Client: The target is 3-demethoxyubiquinol 3-hydroxylase from a Hyphomonadaceae bacterium, possibly just one domain: MRKPRPIAPGNSAGAQIDKARLAQMLRVDHAGEMAAVEIYKAQKAVFARTANTGDIYRQLDAQEKDEIIHKAEFDKILIERGIRPTIMAPIWQPAAWALGTITALMGEKAAHACTEAVEAVIEEHYLSQETELGATEADLRATIQKFREEETKHKDDAIAFGAKEAVGYPILSAFIKAGCRAAIGISQRI

The starting design is a 64-residue minibinder: MTKEEKKIQIKKDLSKYLKKGNKYADEDLSDFAVEEFADGAAKVLDILDDEEVVQRFYDFFKNA

Here is the predicted structure of the unmutated complex.
């Protein structure tokens, strides 16, 4: 028995997305998930070494595991579609490591502020992609929606753990969001 | 060590760690990129100006 397909909101332009644009979208998604894994891995390493391995270590570990699954799915999609990853990966990975390490060393609330800022940008980005993907990419759109919902959970959890109470939160958050948006813009092109 | 001596050592240890222990691709990080990361960390330490934060950075990179 064939299940009815979910009704997607649809591409607002009504046109099938071309392969070059799809490659840009997937390249950015893969880079973003790769960076998120590196951020959480770096933050875990800090808290494991500073004798504060309680609730924050377990939260970061759970978030990292989600991002590893996300990255693996985009690895598979890139291979299946013959799309190369961004050439900026050798820059984004050490940058993600530095961001994760520095924010964790600043303290627990700063680490959660980093999570909140990064996940907010990713959430916006995935929502925009879901709007742009049409019916011919319904399965991909559903995958991105599922991942966005998980990113929203990471963001909301970080807020609940005190992200917005971090010392210097407005400046820290704005800096991280601007960096993430710049990285997305660059990764779409190269 | 004083807080300022720790900051100087943190910058050295971070630069060493980026060059030696963290290979993210077949391409080497340039000396410029390594120094910019190290300068960024030093700036964070100066802005926060907190002995506990400096000690956390020092301990982490000393043992990295």
């Amino acid at each position: 028995m064939r299940k009815p397909r979910p009704i997607a909101p649809g591409n607002s332009a009504g046109a099938q997305i071309d392969k070059a644009r799809l490659a840009q979208m997937l390249r950015v998604d893969h880079a973003g998930e790769m960076a998120a894994v590196e951020i959480y891995k770096a933050q875990k390493a800090v808290f494991a070494r500073t004798a504060n391995t309680g609730d924050i270590y377990r939260q970061l570990d759970a978030q990292e595991k989600d991002e590893i699954i996300h990255k693996a799915e985009f690895d598979k999609i890139l291979i299946e579609r013959g799309i190369r990853p961004t050439i900026m990966a050798p820059i984004w990975q050490p940058a993600a490591w530095a961001l994760g390490t520095i924010t964790a060393l600043m303290g627990e609330k700063a680490a959660h502020a980093c999570t909140e800022a990064v996940e907010a940008v990713i959430e916006e980005h995935y929502l925009s992609q879901e709007t742009e993907l049409g019916a011919t990419e319904a399965d991909l759109r559903a995958t991105i929606q599922k991942f966005r919902e998980e990113e929203t959970k990471h963001k909301d959890d970080a807020i609940a753990f005190g992200a917005k109470e971090a010392v210097g939160y407005p400046i820290l958050s704005a800096f991280i969001k601007a960096g993430c948006r710049a990285a997305i813009g660059i990764s779409q092109r190269i | 060590m004083t807080k300022e001596e720790k900051k100087i050592q943190i910058k050295k240890d971070l630069s060493k760690y980026l060059k030696k222990g963290n290979k993210y691709a077949d391409e080497d990080l340039s000396d410029f990129a390594v120094e910019e990361f190290a300068d960024g960390a030093a700036k964070v330490l100066d802005i926060l100006d907190d002995e506990e934060v400096v000690q956390r950075f020092y301990d982490f990179f000393k043992n990295a």

How does it sit?

Consultant: Every structure and binding effect here is computed, not measured. The binder's three helices cover a largely hydrophobic helical stretch of the target. Leu14, Tyr17 and Leu18 of helix 1 gather around target Trp97, and the following loop reaches target Pro90 and Gln93. Helix 2 runs from target Pro94 to Met106, while helix 3 sets Phe57, Phe60 and Phe61 against target Leu105.

Client: The first trial is Ala41Arg/Val44Gly/Leu48Gln, in helix 2. Ala41 grazes target Ile102, Val44 meets target Ile102 and Met106, and Leu48 rests on that methionine. What happens?

Consultant: The modelled interaction gets weaker, and no reliable pose emerges. A hydrophobic patch probably suits neither polar side chains nor glycine, though the three effects cannot be separated. The starting design remains the baseline, meaning the best so far.

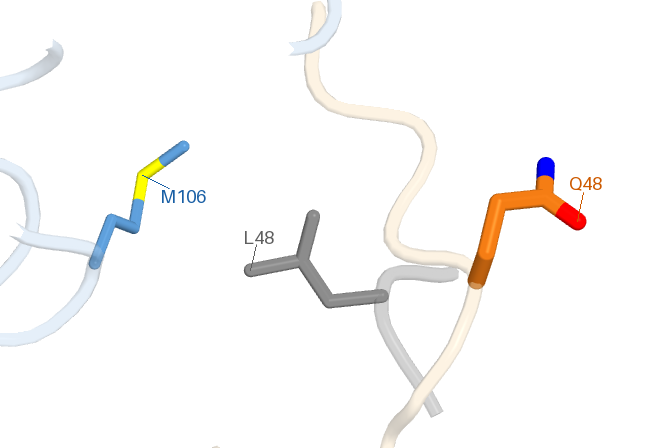
Leu48Gln is overlaid on the baseline pose near target Met106, with the old side chain gray, the new one orange and the target blue. Here and below, any dashes link polar atoms that lie close in one sampled model; the text follows the consensus of the predictions, so the two can differ.

Client: What about Phe60Ile? In helix 3, Phe60 lies against target Val46, Arg49, Thr101 and Leu105.

Consultant: That replacement is predicted to be harmful. The binder's placement becomes uncertain, but a shorter, branched side chain plausibly cannot bridge two target helices as the ring does.

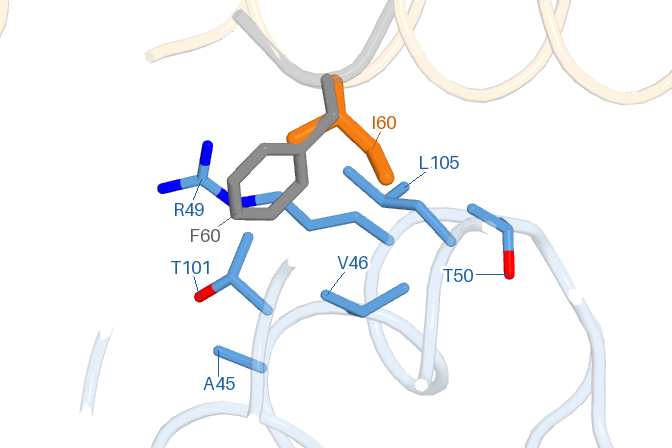
Phe60Ile is overlaid on the baseline pose among target Val46, Arg49, Thr101 and Leu105.

Client: And Tyr24Ala? This loop tyrosine hydrogen-bonds to target Glu38 and also touches target Gln93, Pro94 and Trp97.

Consultant: The modelled interface deteriorates, leaving no dependable pose. Alanine has neither the hydroxyl nor the broad ring, and either loss could matter.

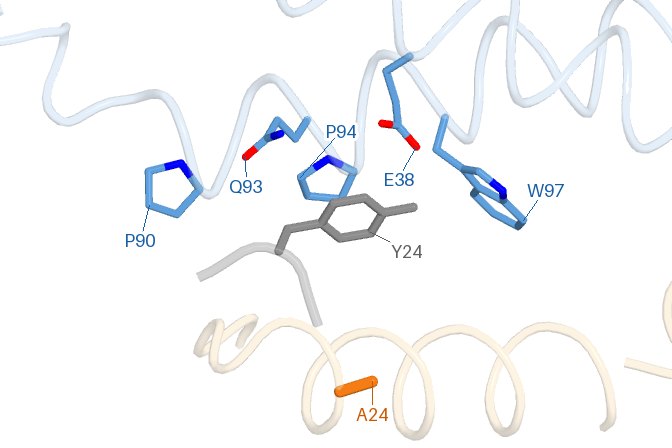
Tyr24Ala is superimposed on the baseline pose beside target Glu38, Gln93, Pro94 and Trp97.

Client: Next is Ala41Leu/Arg56Trp/Ala64Gln. Arg56, in helix 3, hydrogen-bonds to the backbone of target Leu105 and Met106. Ala41 and the terminal Ala64 only brush target Ile102 and Arg49, respectively.

Consultant: Together they weaken the modelled interaction, and the new contacts are unresolved. Tryptophan cannot reproduce arginine's flexible set of hydrogen-bond donors, which may contribute, as may the added bulk elsewhere.

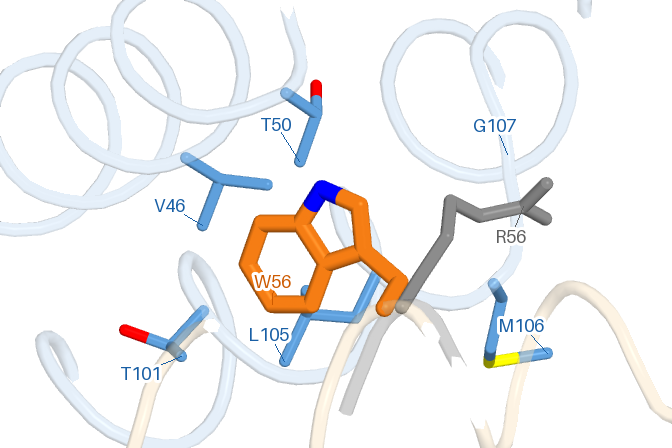
Arg56Trp is overlaid on the baseline pose near target Leu105, Met106 and Gly107.

Client: How does Tyr17Phe/Phe37Tyr/Phe60Leu fare? Tyr17 leans on target Trp97, Phe37 in helix 2 covers target Pro94 and Ala95, and Phe60 spans target Val46 and Leu105.

Consultant: The combination is predicted to be harmful, with no clear docking position. Losing the ring at 60 would fit the isoleucine result, but this trial isolates nothing.

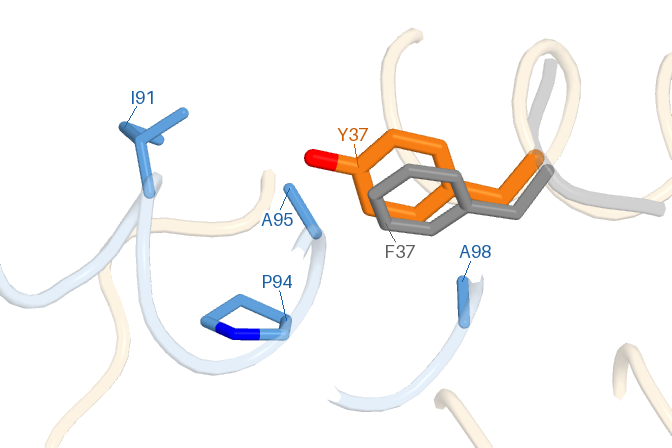
Phe37Tyr is superimposed on the baseline pose by target Ile91, Pro94, Ala95 and Ala98.

Client: What of Tyr24Thr/Phe37Val/Ala41Ile? The old residues' target partners include Glu38 and Trp97 for Tyr24, Pro94 for Phe37 and, faintly, Ile102 for Ala41.

Consultant: The modelled interface deteriorates and yields no trustworthy pose. Removing Tyr24 could be enough, as alanine suggests, although valine and isoleucine also suit helices less well than alanine does.

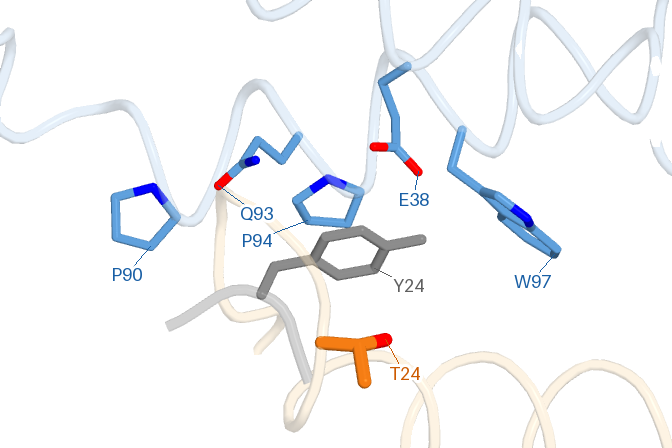
Tyr24Thr is overlaid on the baseline pose beside target Glu38, Gln93 and Trp97.

Client: Consider Phe57Leu/Phe60Lys/Ala64Gln. Phe57 contacts target Ile102 and Leu105, Phe60 reaches from that leucine to target Arg49, and Ala64 skims that arginine.

Consultant: Here the modelled interaction gets weaker, and the binder has no settled placement. Possible causes are the loss of two rings and a new positive charge near target Arg49.

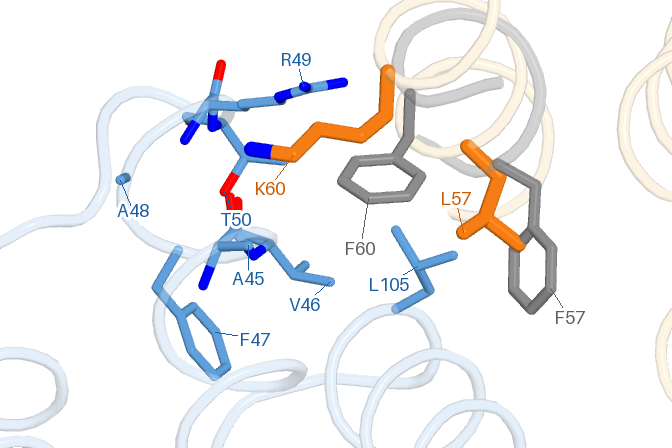
Phe57Leu/Phe60Lys is overlaid on the baseline pose near target Val46, Arg49 and Leu105.

Client: Does Tyr17Leu alone matter, where the tyrosine meets target Trp97?

Consultant: It is predicted to be harmful. There is no firm pose to inspect, but hydrophobicity alone seems insufficient here, and tyrosine's flat ring may suit the indole better.

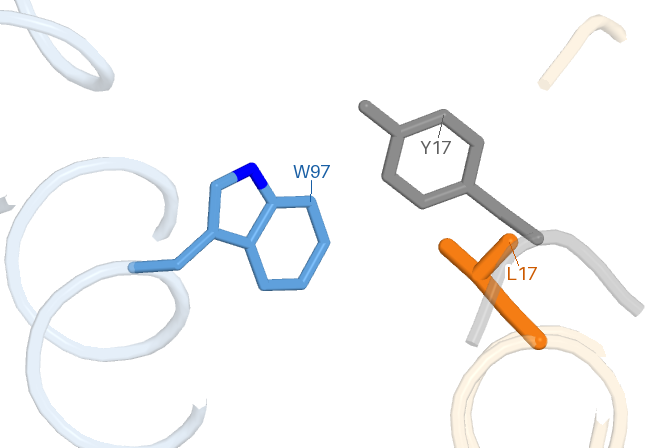
Tyr17Leu is shown beside target Trp97.

Client: And Arg56His, at the residue bonding to the backbone of target Leu105 and Met106?

Consultant: The modelled interface deteriorates, with no reliable contacts to read. Histidine is probably too short to reach the carbonyls at the end of the target helix. The baseline is still the starting design.

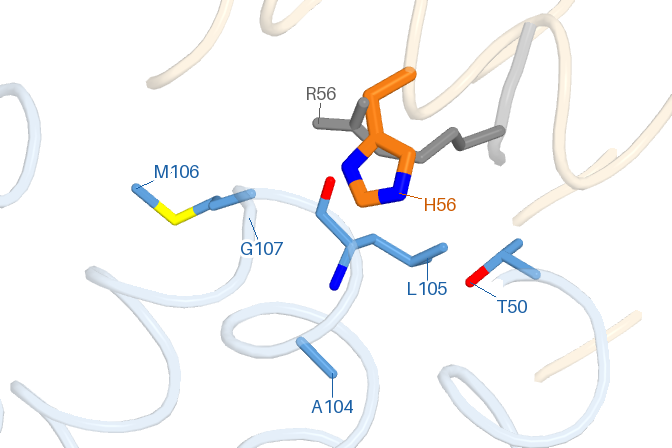
Arg56His is shown near target Leu105, Met106 and Gly107.

Client: What does Phe37Ser do, where the ring covers target Pro94 and Ala95?

Consultant: The modelled interaction gets much stronger, and this becomes the baseline. Ser37 only grazes target Pro94, Ala95, Ala98 and Ile102, but contacts shift elsewhere. Binder Leu14 trades target Trp97 for Ile102, binder Leu18 gains target Ala98, and binder Gly21 makes a backbone hydrogen bond to target Gln93. Binder Leu29 and Val44 lose target Pro94 and Ile102, respectively.

The bulky ring may have kept the binder from settling against this stretch of small target residues. Tyrosine and valine are also larger than serine, but came with other replacements, so they cannot confirm that.

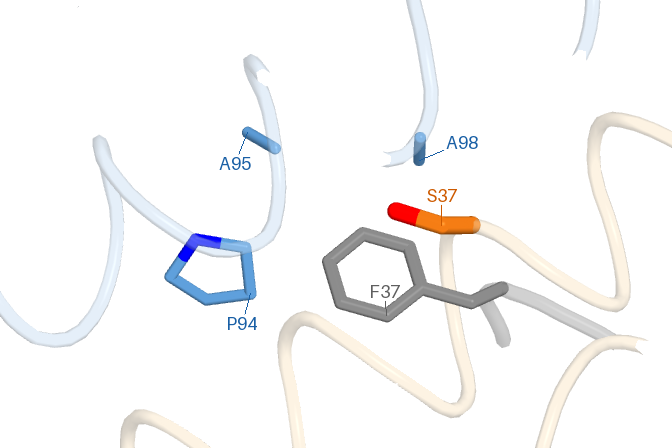
Phe37Ser is shown facing target Pro94, Ala95 and Ala98.

Client: With Ser37 in place, what about Leu18Met/Gly21Glu/Arg56Gly? Leu18 touches target Trp97 and Ala98, Gly21 bonds to target Gln93, and Arg56 lies against target Leu105 while keeping its hydrogen bonds.

Consultant: The modelled interface deteriorates sharply, and no convincing pose remains. Losing arginine's bonds would fit the earlier trials at 56, but the helix 1 replacements could share the blame.

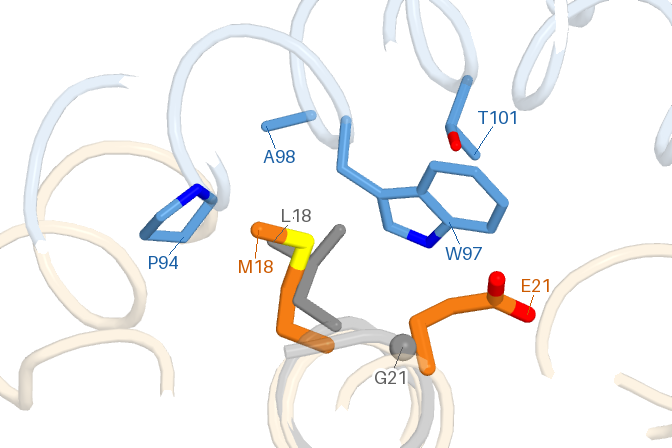
Leu18Met/Gly21Glu is overlaid on the baseline pose near target Pro94, Trp97 and Ala98.

Client: And Leu18Asp by itself, at that contact with target Trp97 and Ala98?

Consultant: It is predicted to be very harmful, leaving the binder's position undefined. Burying a carboxylate against a nonpolar surface is probably costly, and aspartate is also a poor helix former.

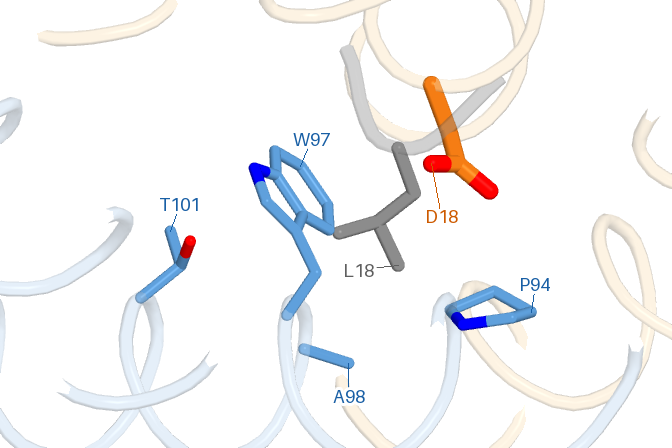
Leu18Asp is shown among target Pro94, Trp97, Ala98 and Thr101.

Client: Gly21Tyr/Asn22Thr/Lys23Asn changes the end of helix 1 and the loop. Gly21 bonds to target Gln93, Asn22 rests on target Pro94, and Lys23 lies against target Gln93. What follows?

Consultant: The modelled interface improves, so all three join Ser37 in the baseline. Tyr21 meets target Trp97, while Thr22 and the backbone of Asn23 hydrogen-bond to target Gln93. Binder Ala33 gains target Pro94 and binder Val44 regains target Ile102, though binder Ser30 loses a hydrogen bond to the backbone of target Pro90. Both aromatic packing and the polar contacts may help, but no single replacement can take the credit.

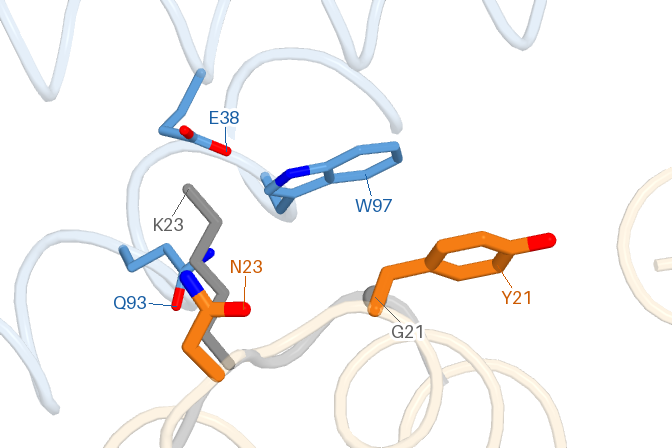
Gly21Tyr/Lys23Asn is shown with target Glu38, Gln93 and Trp97.

Client: What about Ser30Gln? That helix 2 serine still sits against target Pro90.

Consultant: The modelled interaction gets weaker. Gln30 merely brushes target Pro90 and Pro94. Binder Asp26 picks up target Pro90, but binder Thr22 exchanges its hydrogen bond for simple contact with target Gln93 and Pro94. The longer side chain may fit poorly and disturb the loop.

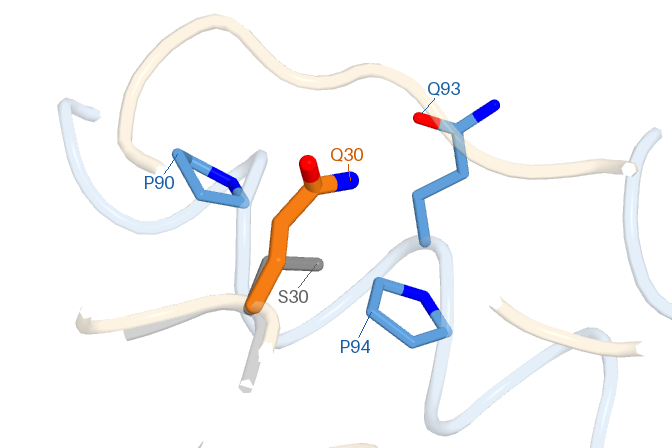
Ser30Gln is shown near target Pro90, Gln93 and Pro94.

Client: And Ala33Gly, further along helix 2, where alanine nestles against target Ile91 and Pro94?

Consultant: This replacement is predicted to be harmful. Gly33 scarcely reaches either partner. Binder Leu29, Phe32 and Val34 gain target Pro90, Ile91 and Pro94, respectively, but binder Thr22 loses its hydrogen bond, and binder Ser30 and Val44 part from target Pro90 and Ile102. Alanine's methyl probably fills a small space and steadies the helix.

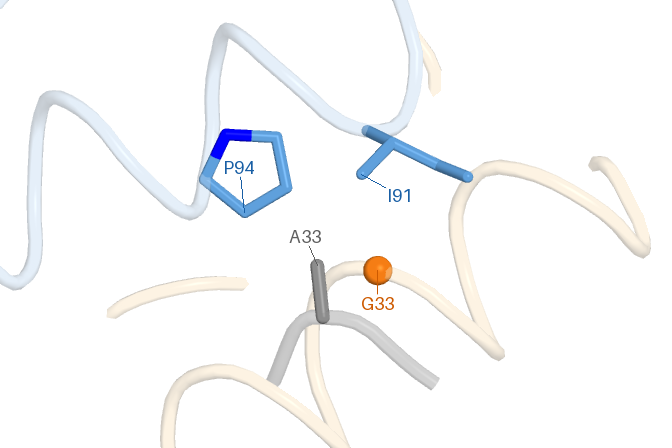
Ala33Gly is shown beside target Ile91 and Pro94.

Client: Which design is best overall?

Consultant: The one carrying Gly21Tyr/Asn22Thr/Lys23Asn/Phe37Ser, whose interface is confidently modelled and predicted to be far better than the start: MTKEEKKIQIKKDLSKYLKKYTNYADEDLSDFAVEESADGAAKVLDILDDEEVVQRFYDFFKNA

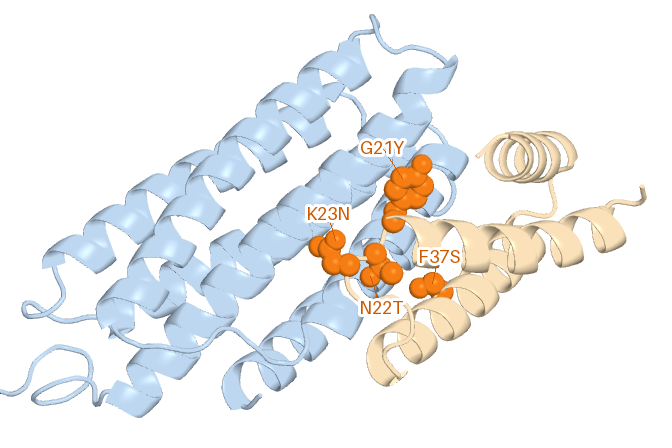
The final complex shows the target in pale blue and the binder in pale orange, with side chains that differ from the start as orange spheres.

Client: So what does this target want from a binder?

Consultant: The predictions favor large hydrophobic side chains on either side of a strip of small ones. Binder Tyr17, Leu18 and Tyr21 surround target Trp97. Binder Val44, Leu48, Phe57 and Phe61 cover the patch around target Ile102, Leu105 and Met106, although none is tested alone, and binder Phe60 bridges to target Val46 and Arg49. Facing the target from Pro90 to Ala98, the binder does best with small Ser30, Ala33 and Ser37.

Polar contacts are favored at the edges: binder Thr22 and Asn23 with target Gln93, and a long donor, binder Arg56, with the backbone of target Leu105. Binder Tyr24 also seems worth keeping, though it ends up against target Ala89, Pro90 and Gln93 without its original hydrogen bond.

The predictions argue against a negative charge at binder position 18, bulk at 30 or 37, glycine at 33, replacing Arg56, and removing the rings at 17, 24 or 60.